# A minibinder against a HIT domain-containing protein from Chloroflexota

The target is a HIT domain-containing protein from Chloroflexota.

Target sequence: MGTNFESRLSECVFCDVIANRVPRKVRYQDNELIVFENALDWVPIMYIIAPKVHLTQSEFWCSSLFLNATRVAVQIGESDAVNGFRLVSNFGDDAMQSQPHGHLHLLGGDHLGLYVDFPDKSEFWLKIYGQSAYDPKKFRALND

Starting minibinder: MEEFGISQEQLNDIGRRGAEAHYAARRAGLDVSWADILREIVRKLFPSLSPDVVDFVVRTAME

Structure prediction before any mutation:
């Protein structure tokens, strides 16, 4: 039996969290679901909501346990991210899906920006208004 | 990650830089994977880590 790092872990970091092979702060769990803190903390509230059974993203979203996942996600979001939160699941490469284990991200505790990035905001304004009408100094002053 | 000498701030930076580099590469028409970009970043910053630990850090930084 191996004792090195490789022999202890699986190919799925979320399965390793569920099996207690990788320690994480757990916010909530039941027989079907676990909610734990993301290893990244780009925003104050950054949780992963995942089924304890390894399901793909589509299997998770279409599963009988998904209603429980939605209830738990909303309860935690309203409790921890009182000024608003975002629930995200990524499907496929264009959405930058990185984990094969189905999950929801719960993000909050800070301003989250738009749900998509615009490739070039200056070209957007030029197309809409002809010559540039956008003045970032004017908009920053108004936000004061 | 502290057990590998990687601070939370470093992990956050790795995650952000990797995602930004992947986005930029895709827009430039390059067919390079997010994981490969992250692996290169981690190897450069922490050259003493074993390949298995590098892969674990990469998977963690993509969470």
């Amino acid at each position: 039996m191996g004792t090195n790092f490789e022999s202890r872990l699986s190919e799925c970091v979320f399965c390793d969290v569920i099996a207690n092979r990788v320690p994480r702060k757990v916010r909530y769990q039941d027989n079907e679901l676990i909610v734990f803190e993301n290893a990244l903390d780009w925003v104050p509230i950054m949780y992963i909501i995942a089924p304890k059974v390894h399901l793909t993203q589509s299997e998770f979203w279409c599963s009988s346990l998904f209603l429980n996942a939605t209830r738990v996600a909303v309860q935690i979001g309203e409790s921890d991210a009182v000024n608003g939160f975002r629930l995200v699941s990524n499907f496929g490469d264009d959405a930058m899906q990185s984990q094969p284990h189905g999950h929801l991200h719960l993000l909050g505790g800070d301003h989250l920006g738009l749900y998509v990035d615009f490739p070039d905001k200056s070209e957007f304004w030029l197309k809409i208004y002809g010559q540039s009408a956008y003045d970032p100094k004017k908009f920053r002053a108004l936000n004061d | 990650m502290e057990e590998f000498g990687i601070s939370q701030e470093q992990l956050n930076d790795i995650g952000r830089r990797g995602a930004e580099a992947h986005y930029a590469a895709r827009r430039a028409g390059l067919d390079v994977s997010w994981a490969d970009i992250l692996r290169e970043i981690v190897r450069k910053l922490f050259p003493s880590l074993s390949p298995d630990v590098v892969d674990f850090v990469v998977r963690t930084a993509m969470e």

Every structure and every outcome described here comes from computation on modelled interfaces; nothing was measured in an experiment.

## The start of helix 3 and the aromatic of helix 2

The first variant put serine in place of Pro51, at the start of the binder's helix 3. Predicted affinity was essentially unchanged, and the starting design remained the incumbent. Neither proline nor serine made a steady contact with the target, which fits the flat result.

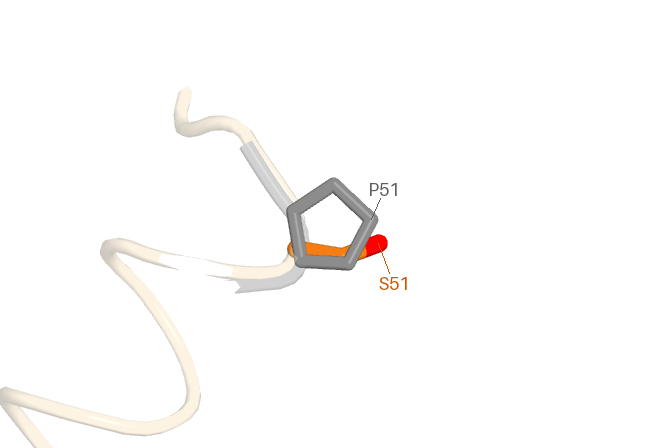
Serine in place of Pro51, with the old side chain in gray and the new one in orange; no target residue (these are drawn in blue) is close enough to appear. Dashes in these pictures mark polar contacts in a single prediction; the text counts only contacts that most of the models share.

The next variant had tyrosine in place of Trp34 in helix 2. Its predicted effect was neutral, so tryptophan stayed. Trp34 packed against the target's Met96 and Ser98, and Tyr34 packed against the same two residues. A likely reason for the tie is that both side chains are large and aromatic, and either can cover this patch.

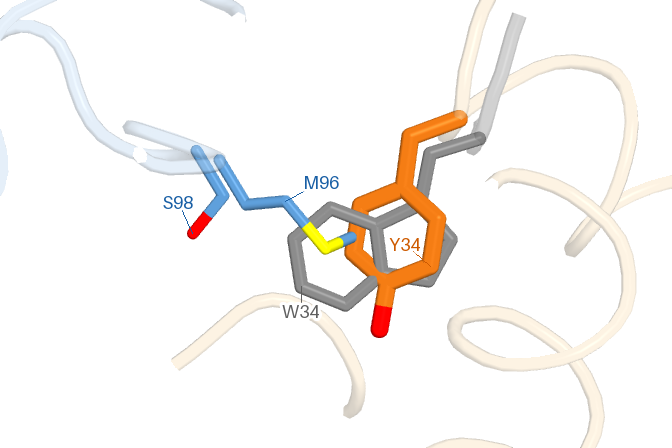
Tyrosine in place of Trp34, shown with the target's Met96 and Ser98.

## Helix 1 over the Ala39–Leu40 loop

Isoleucine in place of Leu11, in helix 1, gave lower predicted affinity, and the edit was dropped. Leu11 had packed on the target's Ala39 and Leu40. The variant's binding position could not be modelled reliably, so its new contacts cannot be read. Isoleucine is just as greasy as leucine, so the difference may lie in its shape, which branches closer to the backbone.

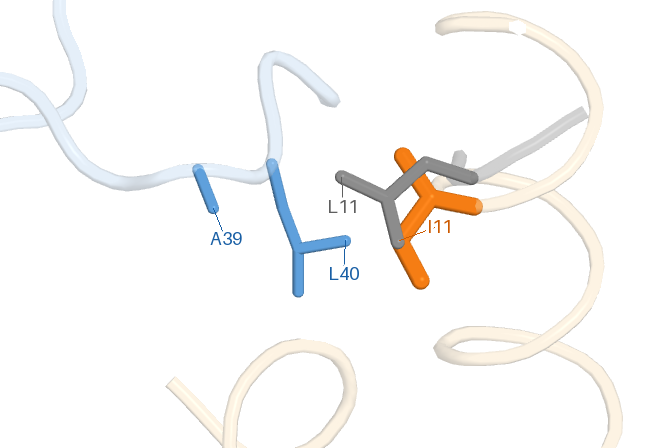
Isoleucine in place of Leu11, shown with the target's Ala39 and Leu40.

The same isoleucine in place of Leu11 then came with histidine in place of Ala19, also in helix 1, and leucine in place of Phe56 in helix 3. Predicted affinity was much lower, and none of the three edits was kept. Before the change, Ala19 sat only at the edge of the target's Met96, while Phe56 packed on Phe5, Leu9 and Val22. Again no dependable placement was predicted. The isoleucine was already unfavorable alone; the larger drop suggests that the added edits hurt too, but it does not show which one.

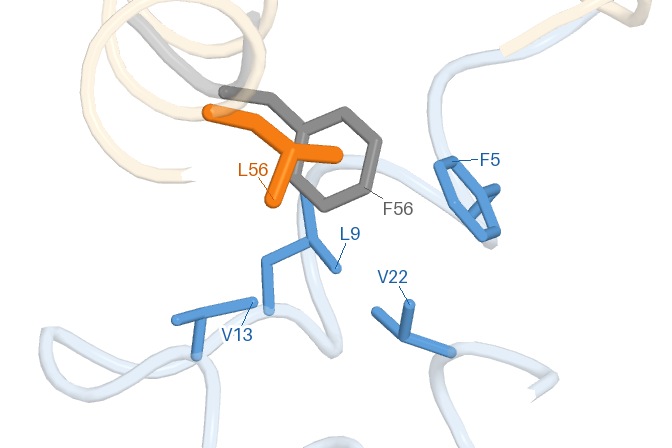
Leucine in place of Phe56, shown with the target's Phe5, Leu9, Val13 and Val22.

## Helix 3 along Glu6 and Ser98

One variant carried lysine in place of Asp52, near the start of helix 3. Predicted affinity was higher, and this variant became the incumbent. Asp52 had lain against the target's Glu6, placing two negative charges side by side. Lys52 packed on Glu6 and Leu9, and its side chain hydrogen-bonded to the backbone of Glu6. Nearby, the binder's Ser50 gained a hydrogen bond to Glu6, Arg59 gained one to the backbone of Ser10, and Val53 moved its packing from Phe5 to Glu6. Replacing a repulsive charge with an attractive one probably accounts for much of the gain.

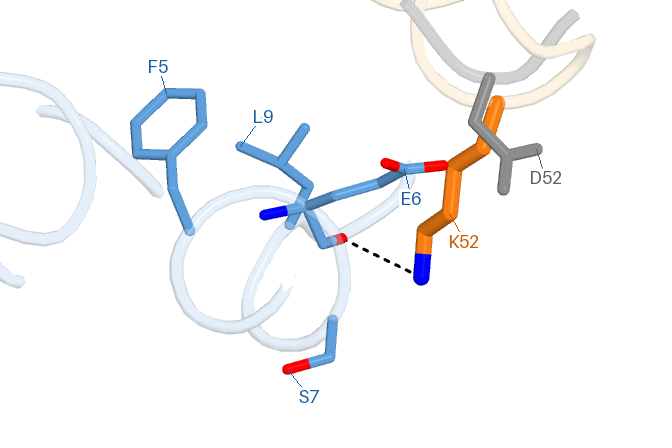
Lysine in place of Asp52, shown with the target's Phe5, Glu6, Ser7 and Leu9.

On that background, three edits were made together: glutamate in place of Trp34, asparagine in place of Arg59 and tyrosine in place of Met62. The predicted effect was strongly negative, and the incumbent stood. In it, Trp34 packed on the target's Met96 and Ser98. The side chain of Arg59 hydrogen-bonded to the backbones of Ser10 and Glu11 and packed on Glu11 and Val13, while its own backbone bonded to Gln99. Met62 packed on Ser98 and made a backbone hydrogen bond to it. The variant had no trustworthy modelled position. Losing a broad aromatic and a positive charge at once may well be costly, but the trial cannot divide the blame.

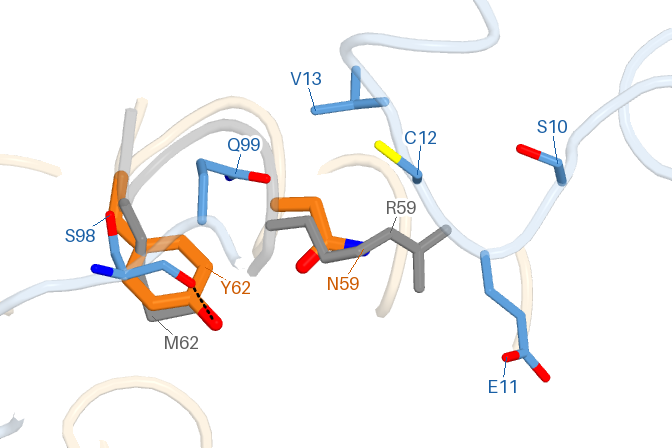
Asparagine in place of Arg59 and tyrosine in place of Met62, shown with the target's Ser10, Glu11, Cys12, Val13, Ser98 and Gln99.

## Polar positions on helices 1 and 3

Isoleucine in place of Gln8, early in helix 1, lowered predicted affinity and was not carried forward. The side chain of Gln8 had hydrogen-bonded to the backbone of the target's Ala39 and packed on Asp41. No reliable pose emerged for the variant. Isoleucine's side chain cannot form hydrogen bonds, which is the likeliest reason for the loss.

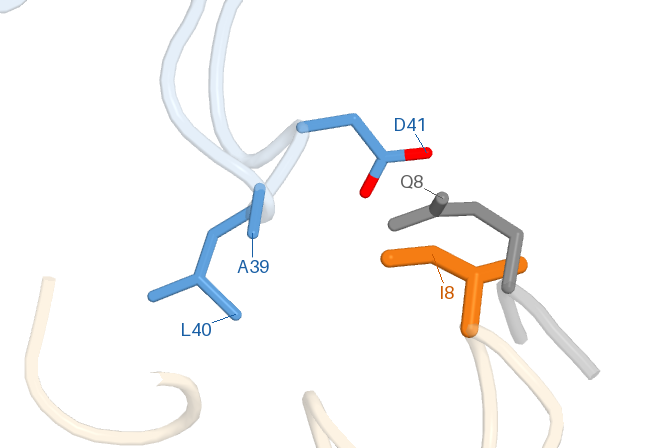
Isoleucine in place of Gln8, shown with the target's Ala39, Leu40 and Asp41.

With tyrosine in place of Arg59, predicted affinity was again lower, and arginine was retained. The backbone hydrogen bond to the target's Gln99 survived, but the side chain's bonds to the backbones of Ser10 and Glu11 disappeared, as did its packing on Glu11 and Val13. Phe56 picked up packing on Val13, while Lys52 lost its hydrogen bond to the backbone of Glu6. Tyrosine lacks arginine's positive charge, which probably matters beside Glu11.

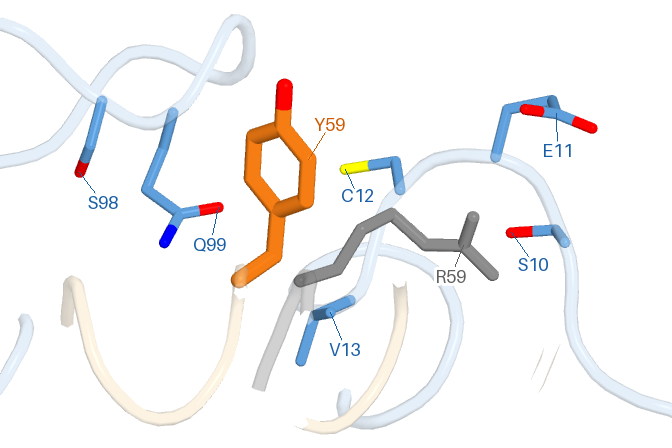
Tyrosine in place of Arg59, shown with the target's Ser10, Glu11, Cys12, Val13, Ser98 and Gln99.

Valine in place of Arg16, in the middle of helix 1, also had a negative predicted effect, so the incumbent did not change. Arg16 was only on the fringe of the target's Trp42, whereas Val16 packed directly on it. The contacts therefore do not explain the result.

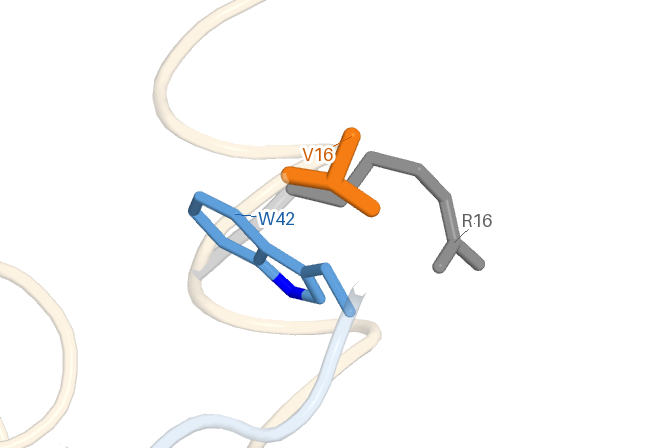
Valine in place of Arg16, shown with the target's Trp42.

## The far end of helix 1, and Arg59

A further variant combined asparagine in place of Tyr23 and tryptophan in place of Arg27, both toward the end of helix 1, with arginine in place of Met62 near the end of helix 3. Predicted affinity was higher, and all three edits were carried forward. Tyr23 had packed on the target's Pro119; Asn23 was only loosely near Met96 and Asp117. Arg27 had been at the margin of Pro119 and Asp120, whereas Trp27 packed on Asp117, Phe118 and Pro119. Arg62 kept both the packing on Ser98 and the backbone hydrogen bond that Met62 had made. Lys52 lost its packing on Leu9. The new aromatic surface of Trp27 is a plausible source of the gain, though the edits were never separated.

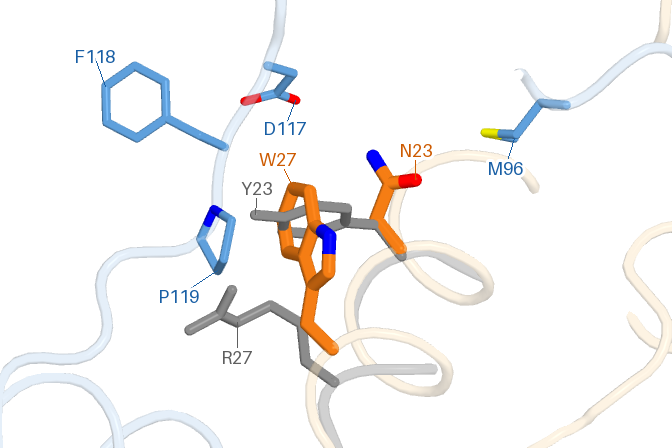
Tryptophan in place of Arg27 and asparagine in place of Tyr23, shown with the target's Met96, Asp117, Phe118 and Pro119.

Isoleucine in place of Arg59 was then tried on the new incumbent. Predicted affinity was lower, and Arg59 stayed. Ile59 kept the backbone hydrogen bond to the target's Gln99 and packed on Val13 and Gln99, but the side chain's hydrogen bond to the backbone of Ser10 and its packing on Glu11 were gone. Greasy contact apparently did not make up for a lost charged, hydrogen-bonding side chain.

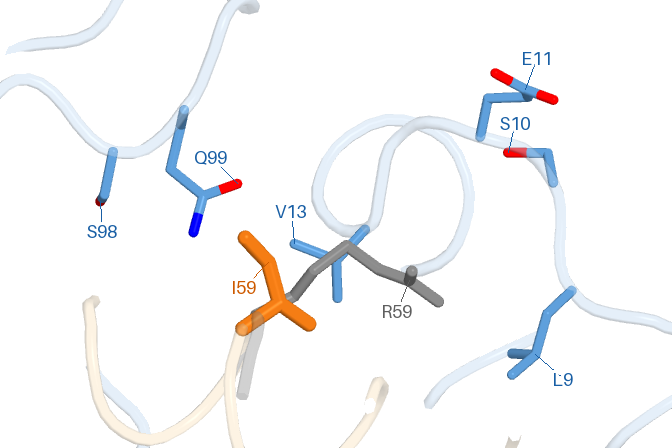
Isoleucine in place of Arg59, shown with the target's Leu9, Ser10, Glu11, Val13, Ser98 and Gln99.

## Helix 2, away from the main contacts

Arginine in place of Leu45, in helix 2, had a positive predicted effect and joined the incumbent. Neither side chain made a steady contact with the target, so the interface offers no explanation.

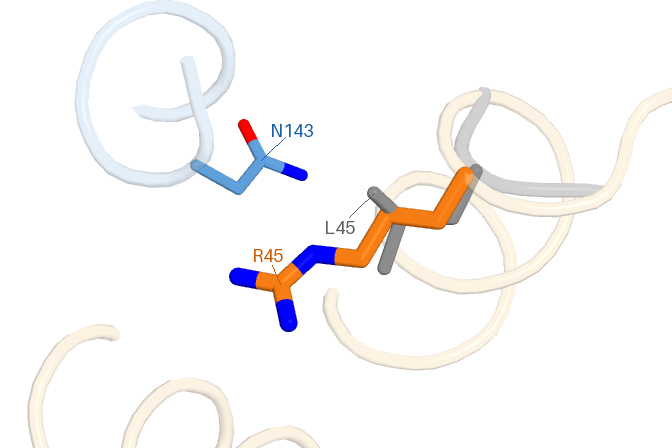
Arginine in place of Leu45, shown with the target's Asn143.

Proline in place of Ala35, next to Trp34, left predicted affinity about where it was, and alanine was kept. Neither residue held a steady contact. Proline often disturbs helices, yet no penalty was predicted here.

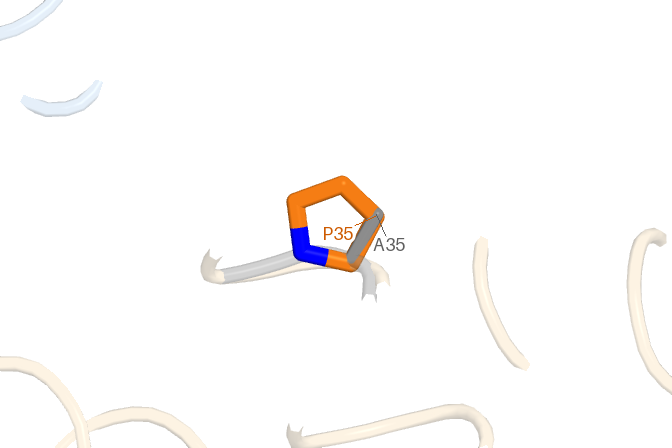
Proline in place of Ala35, with no target residue close enough to be drawn.

Tyrosine in place of Glu40, also in helix 2, made no appreciable difference to predicted affinity, and the incumbent was kept. Neither the charged side chain nor the aromatic one settled into steady contact, in line with the neutral outcome.

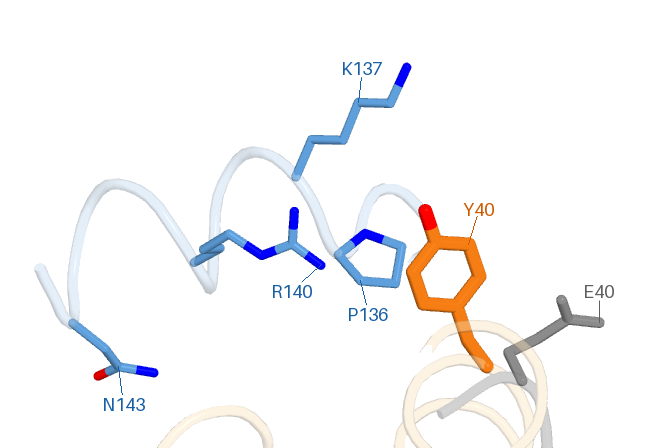
Tyrosine in place of Glu40, shown with the target's Pro136, Lys137, Arg140 and Asn143.

## The amino-terminal loop and Gly15

Leucine in place of Phe4, in the loop before helix 1, raised predicted affinity, and the variant became the incumbent. Both side chains packed on the target's Phe5, so that contact alone does not explain the gain. The modelled binder also shifted its position, and Trp27 gained packing on Phe124, which may have contributed.

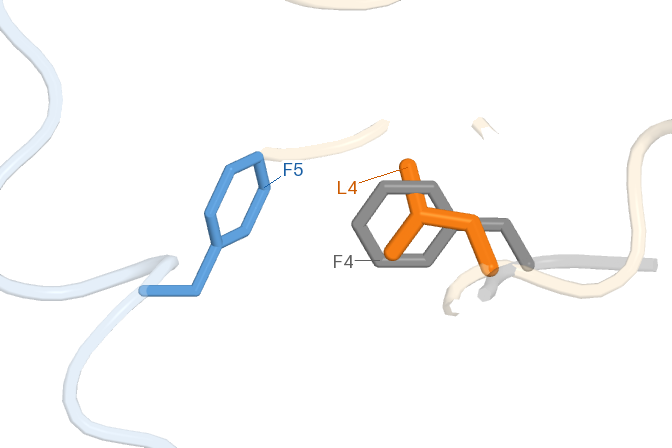
Leucine in place of Phe4, shown with the target's Phe5.

Tyrosine in place of Gly15, in helix 1, made predicted affinity much lower, and glycine was retained. Gly15 had only skirted the target's Trp42, while Tyr15 packed on Leu40 and Trp42. Leu11 also gained packing on Leu40, and Arg59 a hydrogen bond to the backbone of Glu11. Against this, Asn12 lost its side chain's hydrogen bond to the backbone of Asp41, its backbone hydrogen bond to Trp42 and its packing on Trp42. The bulk of tyrosine probably disturbed its neighbor.

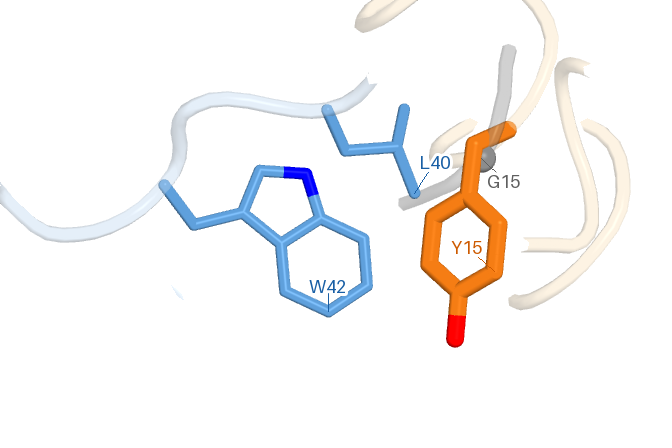
Tyrosine in place of Gly15, shown with the target's Leu40 and Trp42.

## The best design

The best design was the variant with Leu4, which also carried Asn23, Trp27, Arg45, Lys52 and Arg62. Its predicted affinity was much higher than that of the starting design, and its interface was modelled with confidence.

Best design: MEELGISQEQLNDIGRRGAEAHNAARWAGLDVSWADILREIVRKRFPSLSPKVVDFVVRTARE

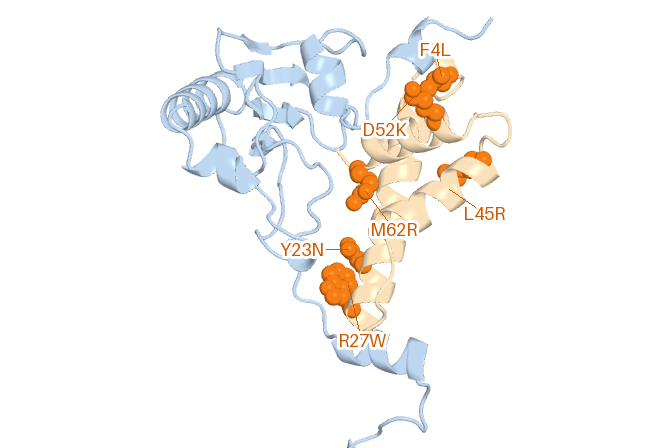
The whole complex, with the target in pale blue, the binder in pale orange and the side chains that differ from the start as orange spheres.

## What this target wants from a binder

On helix 1, the predictions favored a polar, hydrogen-bonding side chain at position 8 and leucine at position 11, both against the Ala39–Asp41 loop. Asn12 held Asp41 and Trp42 in the best model; it was never edited itself, but its contacts vanished when Gly15 became tyrosine, so position 15 should stay small. Arginine was preferred to valine at position 16, for reasons the contacts do not show.

Near the target's Asp117, Pro119 and Phe124, a large aromatic at position 27 looked promising, although it was tested only alongside the edits at 23 and 62. Position 34 accepted tryptophan or tyrosine over Met96 and Ser98; glutamate there appeared only in a poor combination.

Helix 3 called for positive charge. Lysine at position 52 suited Glu6, where a negative charge should be avoided. Arginine at position 59 outdid both tyrosine and isoleucine. Phe56 filled a greasy pocket formed by Phe5, Leu9 and Val22, but its replacement was never tested alone. In the loop before helix 1, leucine was favored over phenylalanine against Phe5.

Two salt bridges, from the binder's Arg26 to the target's Asp94 and from its Glu63 to Arg24, were present in the best model but never tested; keeping them is the cautious choice. Positions 35, 40 and 51 tolerated change, while arginine at 45 helped without a visible cause.